# Designing a minibinder against a dienelactone hydrolase domain protein

The target is a dienelactone hydrolase domain-containing protein from a Clostridia bacterium, and the sequence used may represent a single domain. The site comprises a β-strand and the helices and loops around it.

Target sequence: MFCPDIIQRERFLYSEKTEAYQHFIKNNGFEYYKEIEDLIAKLKLIYDKVFIVGFSVGATIAWRCCEHPKCDGIVCCYGSRILDYIELQPSCPVLLLFAEQDSFDVEKVSEHLAGKTNIDLHILHASHGFMDHYSDCFNKEQSQISKTCIRQFIKWHS

Starting binder, 65 residues: MSSSFAWGVMIVARRDDDDPEEVLEALELYEELRASSSSPAAASGSLDVIAYDLRGRRPLFRRRR

Predicted structure:
Amino acid sequence: MFCPDIIQRERFLYSEKTEAYQHFIKNNGFEYYKEIEDLIAKLKLIYDKVFIVGFSVGATIAWRCCEHPKCDGIVCCYGSRILDYIELQPSCPVLLLFAEQDSFDVEKVSEHLAGKTNIDLHILHASHGFMDHYSDCFNKEQSQISKTCIRQFIKWHS
Amino acid sequence: MSSSFAWGVMIVARRDDDDPEEVLEALELYEELRASSSSPAAASGSLDVIAYDLRGRRPLFRRRR
Repeated sequence: MFCPDIIQRERFLYSEKTEAYQHFIKNNGFEYYKEIEDLIAKLKLIYDKVFIVGFSVGATIAWRCCEHPKCDGIVCCYGSRILDYIELQPSCPVLLLFAEQDSFDVEKVSEHLAGKTNIDLHILHASHGFMDHYSDCFNKEQSQISKTCIRQFIKWHS
Repeated sequence: MSSSFAWGVMIVARRDDDDPEEVLEALELYEELRASSSSPAAASGSLDVIAYDLRGRRPLFRRRR
């Protein structure tokens, strides 16, 4: 059951999805983490703990917040460009949930992450977007395992 | 419904007296809100950012970029 490129094509016409992603990249979409960090700081004025859960490009945005002193924990679900920011050293707990079938070499990314502190990393038997109920690659079992990991992670670091 | 674009960030905010087990309900609400955001903006690759009070049955806010 291999869906990574097929899922993306089914959500858009293939050319439209490629164009949307290229537009996101061209407009420095991953810099949006700065806005997320501002939200973290504001929420920490009111709340005791703030966790970030990111999906796809949102996972890479979440990863880029991992050095922020106000962030209490981060979950990254099938983030595709984490290797581009491999130099970051998490100062909060990070849960990484990768799909074994994705548009990048997941094993290579996991090897680069293995030496970092604060990392809990899992590779699910699924394809990119497996937690998205409306995706053609939705995997109910692996999604439930991942949600259980997220619940335990947030509970443990709360 | 098979074609919702799934770029998202969920922010979970909690107080010390909240039950962290409620995160599963927050994840389900997030999934529902993403489904409703399969509007043209979401389909064009926009990032949905949704923040939750952990006990909340509704988002604190929703922002789309």

All structures and binding effects here are model predictions, not experimental findings.

At the start, the binder's first strand pairs with the target's strand through backbone hydrogen bonds from binder G8, M10, V12 and R14. The binder's helix lies against target K147, I150, R151 and I154. Each candidate carries script-chosen mutations and is compared with the working design, the best so far.

## S3E/A13M

Binder S3 grazes target Y134, and A13, in the first strand, rests on target Y47. This candidate is predicted to bind worse.

E3 makes a backbone hydrogen bond to target K17, and M13 reaches target L43 as well as Y47. However, the pose shifts and binder L60 loses target Y47. The long methionine may crowd that region, though either mutation could be responsible.

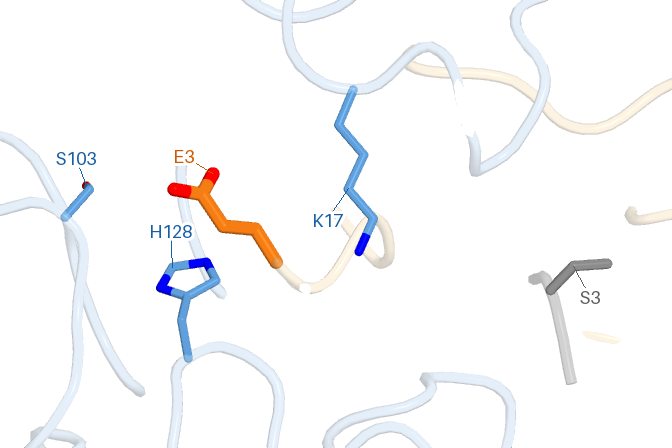
S3E near target K17, with the old binder laid onto the new pose; close-ups show old side chains in gray, new ones in orange and target residues in blue. In every panel, a dashed line is a polar contact in that particular model; the discussion ignores those that don't recur across predictions.

## R15F/R34N/A35L/R63P

Binder R15 lies against target Y47, A35 against Y134 and R63 against L39, while R34 brushes target F55 and D132. The modelled interface is about as good as before.

F15 adds target I46, L35 keeps Y134, N34 skims R11, and P63 has no stable partner. Gains and losses may cancel in the shifted pose. The starting binder remains the working design.

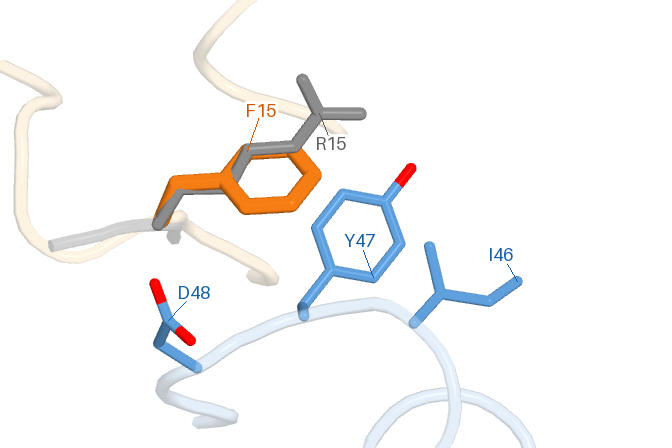
R15F beside target I46, Y47 and D48.

## S44V/F61E

Binder S44, in a loop, only brushes target A20, while F61, in the third strand, contacts target L39. The pair is predicted to impair binding.

The pose moves, and V44 gains a backbone hydrogen bond with target F12 and contact with Y14. E61 still meets target L39, but a carboxylate is a poor partner for leucine, which may outweigh those gains.

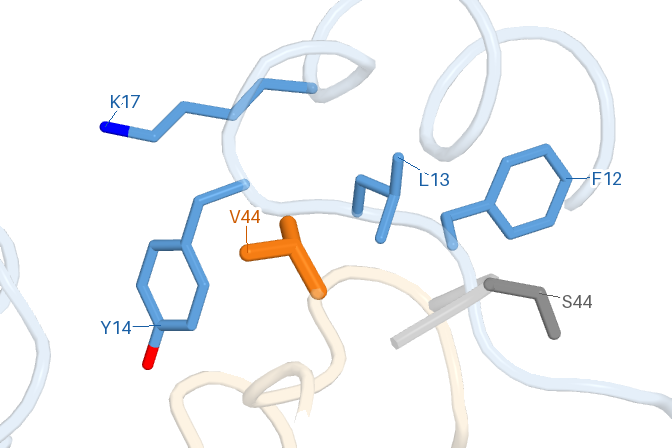
S44V near target F12, L13, Y14 and K17, with the old binder laid onto the new pose.

## S4Q/P20N

Binder S4 has no consistent partner, and P20, early in the helix, touches target K155 and S158. Predicted binding is essentially unchanged.

Q4 hydrogen-bonds to target R11, but N20 retains only K155, and binder E21 loses its salt bridge to that lysine. This looks like an even trade, and neither mutation is kept.

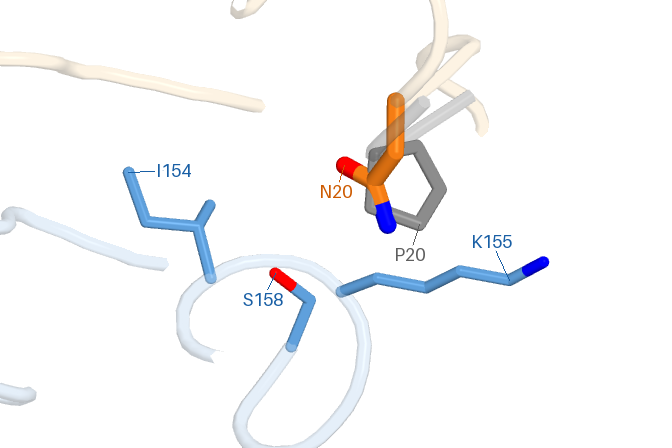
P20N beside target I154, K155 and S158.

## S2N/G8E/I11V/L24K

Binder S2 grazes target Y134, G8 pairs with the backbone of F55, I11 sits against L39 and I52, and L24 leans on K147 and R151. The candidate is predicted to bind far worse.

No reliable pose emerges, so explanations are tentative. Glutamate may not fit where glycine sat, valine offers less nonpolar surface than isoleucine, and K24 would face positive charges on the target.

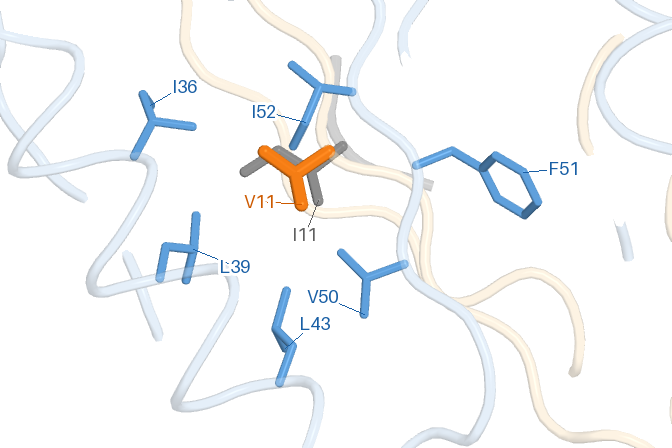
I11V with target I36, L39, L43 and I52.

## W7F

Binder W7, in the first strand, nestles among target A20, Y21, F24 and V57. With phenylalanine there, the modelled interface improves, and W7F enters the working design.

F7 keeps those neighbors and adds target S56, suggesting that the smaller ring fits this largely nonpolar pocket more comfortably. Binder F5 also gains a backbone hydrogen bond with target F12, although that bond appeared in earlier candidates without a net benefit.

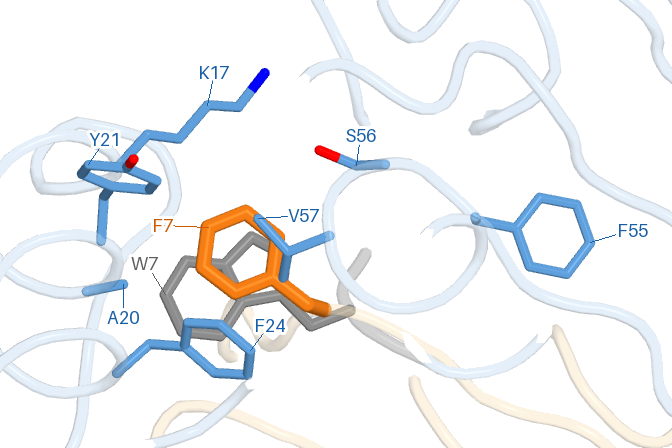
W7F among target A20, Y21, F24, S56 and V57.

## V12T/R64M

Binder V12 pairs through its backbone with target F51, whereas R64 has no lasting target contact. The modelled interface deteriorates sharply.

The binder has no dependable pose. Threonine resembles valine in shape but replaces a methyl with a hydroxyl, which may be costly beside the target's phenylalanine. An effect of R64M on the binder's own fold cannot be excluded.

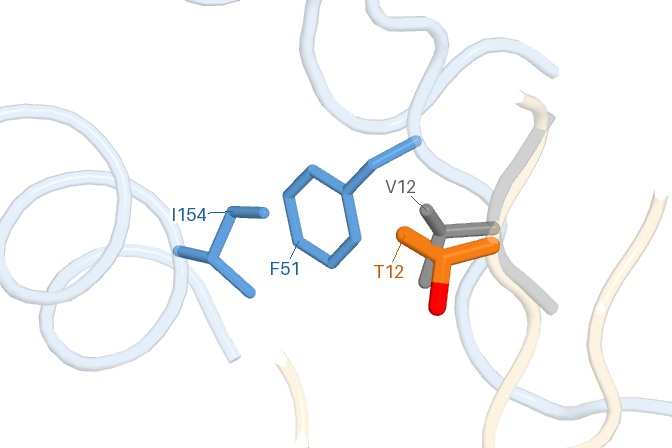
V12T with target F51 and I154.

## P20K/E31D

In the working design, binder P20 touches target K155 and E31 touches H133. Together these mutations are predicted to impair binding severely.

Yet K20 adds target S158, and D31 forms a hydrogen bond to H133 and a salt bridge with K147. Binder E21 stops packing against target R151, but the contacts do not explain so large a decline.

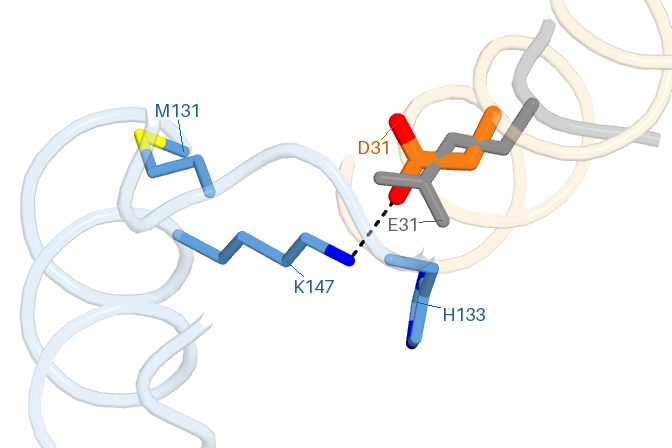
E31D near target M131, H133 and K147.

## A13V/R14L/E22L/L24M

Binder A13 touches target Y47, and R14 pairs with the backbone of D48 and K49 while lying against K49, F51 and S158. In the binder's helix, E22 has no steady partner and L24 meets target K147 and R151. This candidate is predicted to bind better, and all four mutations are carried forward.

V13 extends to target L43 and V50. L14 preserves the strand pairing and exchanges target S158 for I154. M24 keeps the leucine's partners, and L22 still has none. Fuller nonpolar packing and removal of a positive charge beside target K49 are plausible reasons, but no mutation is isolated.

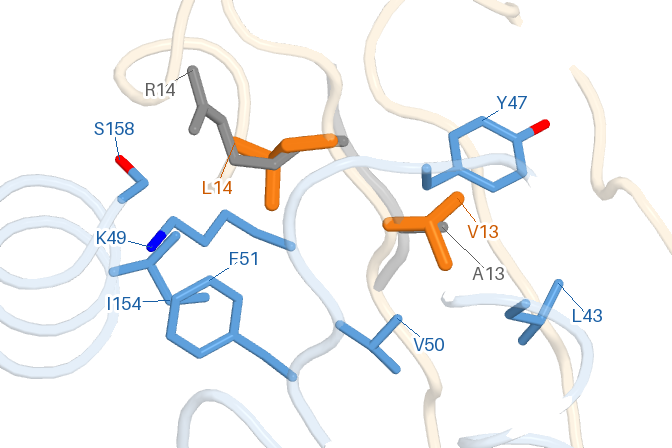
R14L and A13V with target L43, Y47, K49, V50, F51 and I154.

## V12I/V13P

Binder V12 pairs with target F51, and V13 contacts L43, Y47 and V50. The changes are predicted to improve binding, and both join the working design.

I12 keeps the backbone pairing, and its extra carbon may fill space beside target F51. P13 retains target L43 and Y47 but loses V50. Proline lacks an amide hydrogen and often disrupts strands. It may be tolerated here because the hydrogen bonds to the target come from its neighbors.

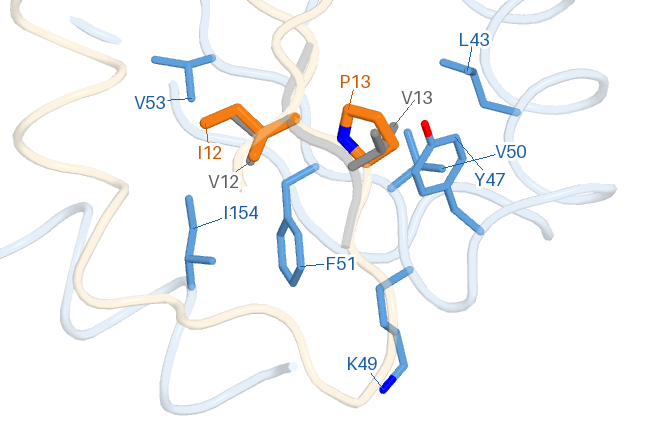
V13P and V12I with target L43, Y47, V50, F51 and I154.

## I11A/V23I/A43V/S46L

Binder I11 contacts target L39 and I52, V23 contacts R151 and I154, and A43 skims E10 and R11. Binder S46 sits among target F12, A20, H23 and F24, hydrogen-bonding to H23 and the backbone of F24. The result is predicted to bind much worse.

A11 hardly reaches its neighbors, and L46 loses the hydrogen bonds, touching only target H23. I23 keeps its partners and V43 remains marginal. Lost packing at binder position 11 and the missing serine hydroxyl are the likeliest causes.

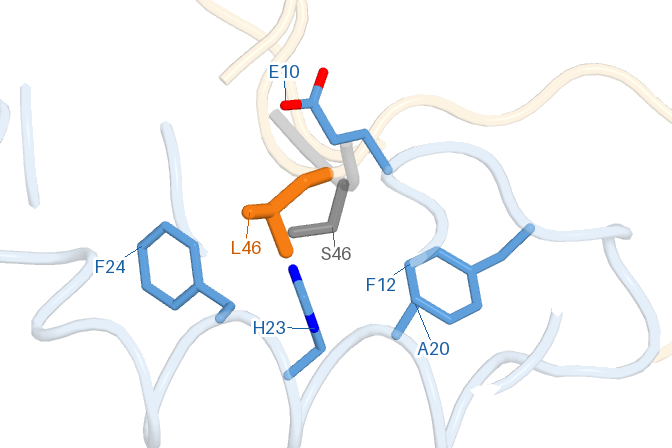
S46L among target F12, A20, H23 and F24.

## A6S/P13V

Binder A6 now has no stable contact, and P13 rests on target L43 and Y47. Predicted binding stays about level, so the working design stands.

S6 finds no partner, while V13 regains target V50. Proline and valine thus seem similarly suitable, which suggests that V12I supplied the earlier gain from V12I/V13P.

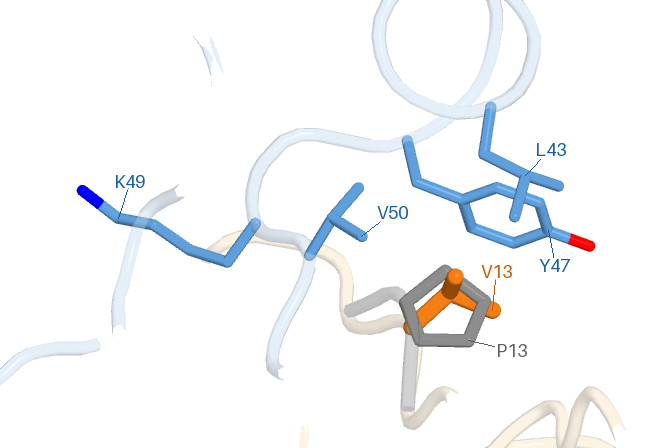
P13V beside target L43, Y47, K49 and V50.

## P13I/P20M/L47V/R63F

Binder P13 meets target L43 and Y47, P20 meets K155, L47 lies among F24, Y32 and I61, and R63 brushes Y32. Here the modelled interface deteriorates greatly.

No trustworthy pose is found. Isoleucine may be too bulky at binder position 13, or V47 too short for its nonpolar patch, but the four effects cannot be separated.

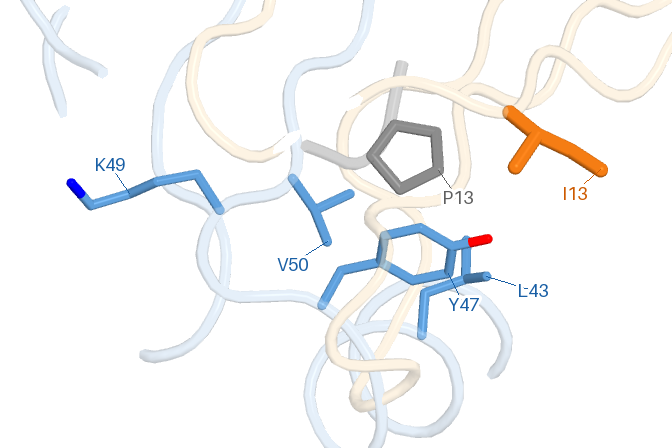
P13I near target L43, Y47 and V50, with the candidate laid onto the earlier design's pose.

## E28D

Binder E28, in the helix, makes only glancing contact with target K147. Shortening it to aspartate is predicted to impair binding heavily.

D28 forms a salt bridge with target K147, but the pose shifts. Binder S3 loses target Y14 and Y134, and binder F5 loses its backbone bond with target F12. Aspartate favors helices less than glutamate does, and its shorter reach may pull the binder out of position. A new salt bridge need not mean a better interface.

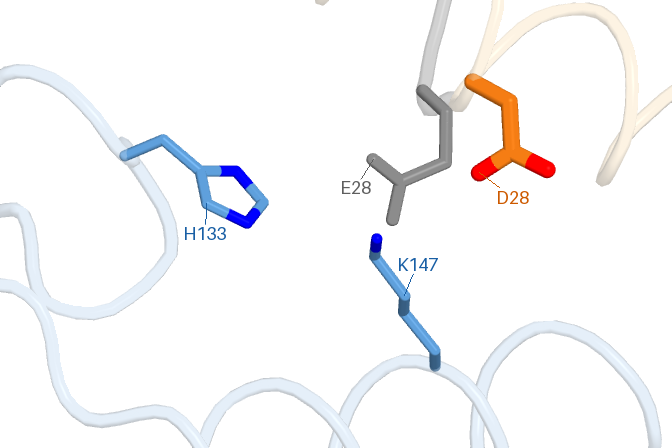
E28D near target H133 and K147.

## M10Q/I12V/R15K/E21I

Binder M10 and I12 pair with target V53 and F51, R15 rests on Y47, and E21 forms salt bridges with R151 and K155. The candidate is predicted to bind substantially worse.

The backbone pairing survives, and K15 hydrogen-bonds to the backbone of target I46. However, I21 cannot make salt bridges, the pose shifts, and binder F7 loses target F24. Reduced nonpolar surface at binder positions 10 and 12 may add to the lost charge pairing.

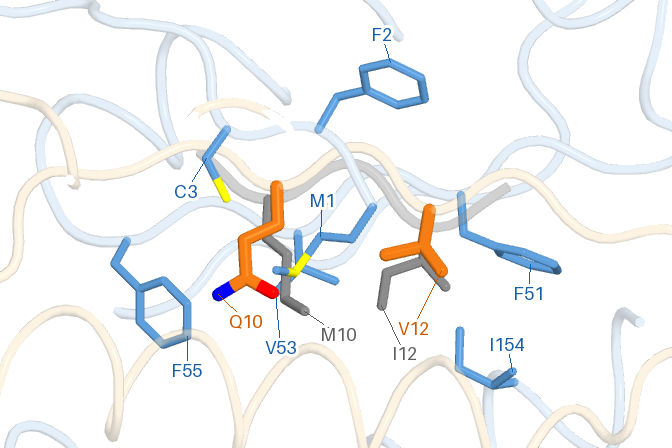
M10Q and I12V with target F51, V53, F55 and I154.

## A6S/E21D

Binder A6 lacks a steady partner, while E21 bridges to target R151 and K155. The mutations leave predicted binding much the same and are not kept.

S6 again makes no stable contact. D21 holds only target K155, suggesting that a shorter acid suffices here.

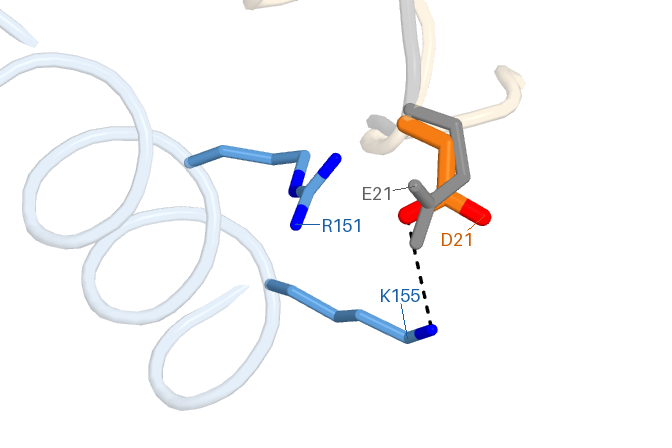
E21D beside target R151 and K155.

## The final design

The best design overall combines W7F/V12I/A13P/R14L/E22L/L24M. It is predicted to bind far better than the starting binder, and its interface is modelled with confidence.

Final sequence: MSSSFAFGVMIIPLRDDDDPELVMEALELYEELRASSSSPAAASGSLDVIAYDLRGRRPLFRRRR

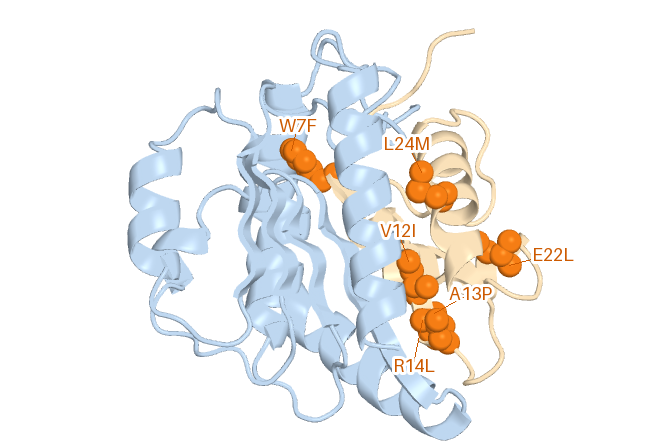
The final complex, with the target in pale blue, the binder in pale orange and side chains that differ from the start as orange spheres.

## What this target wants

The predictions favor a binder strand that pairs with the target through positions 8, 10, 12 and 14 and presents well-fitted nonpolar side chains. The clearest preference is phenylalanine over tryptophan at binder position 7, against target A20, Y21, F24 and V57. The best design also has isoleucine at 11 against target L39 and I52, isoleucine at 12 beside F51, and leucine at 14 against F51 and I154. Proline or valine suits position 13, next to target L43 and Y47.

Beyond the strand, the predictions favor keeping an acid at binder position 21 near target K155, the hydrogen-bonding serine at 46, and nonpolar side chains at 24, 47 and 61.

They argue directly against aspartate at binder position 28. Less certainly, because these changes came in combination, they disfavor replacing G8, shrinking I11, making positions 10 or 12 polar, and adding bulk beyond valine at 13.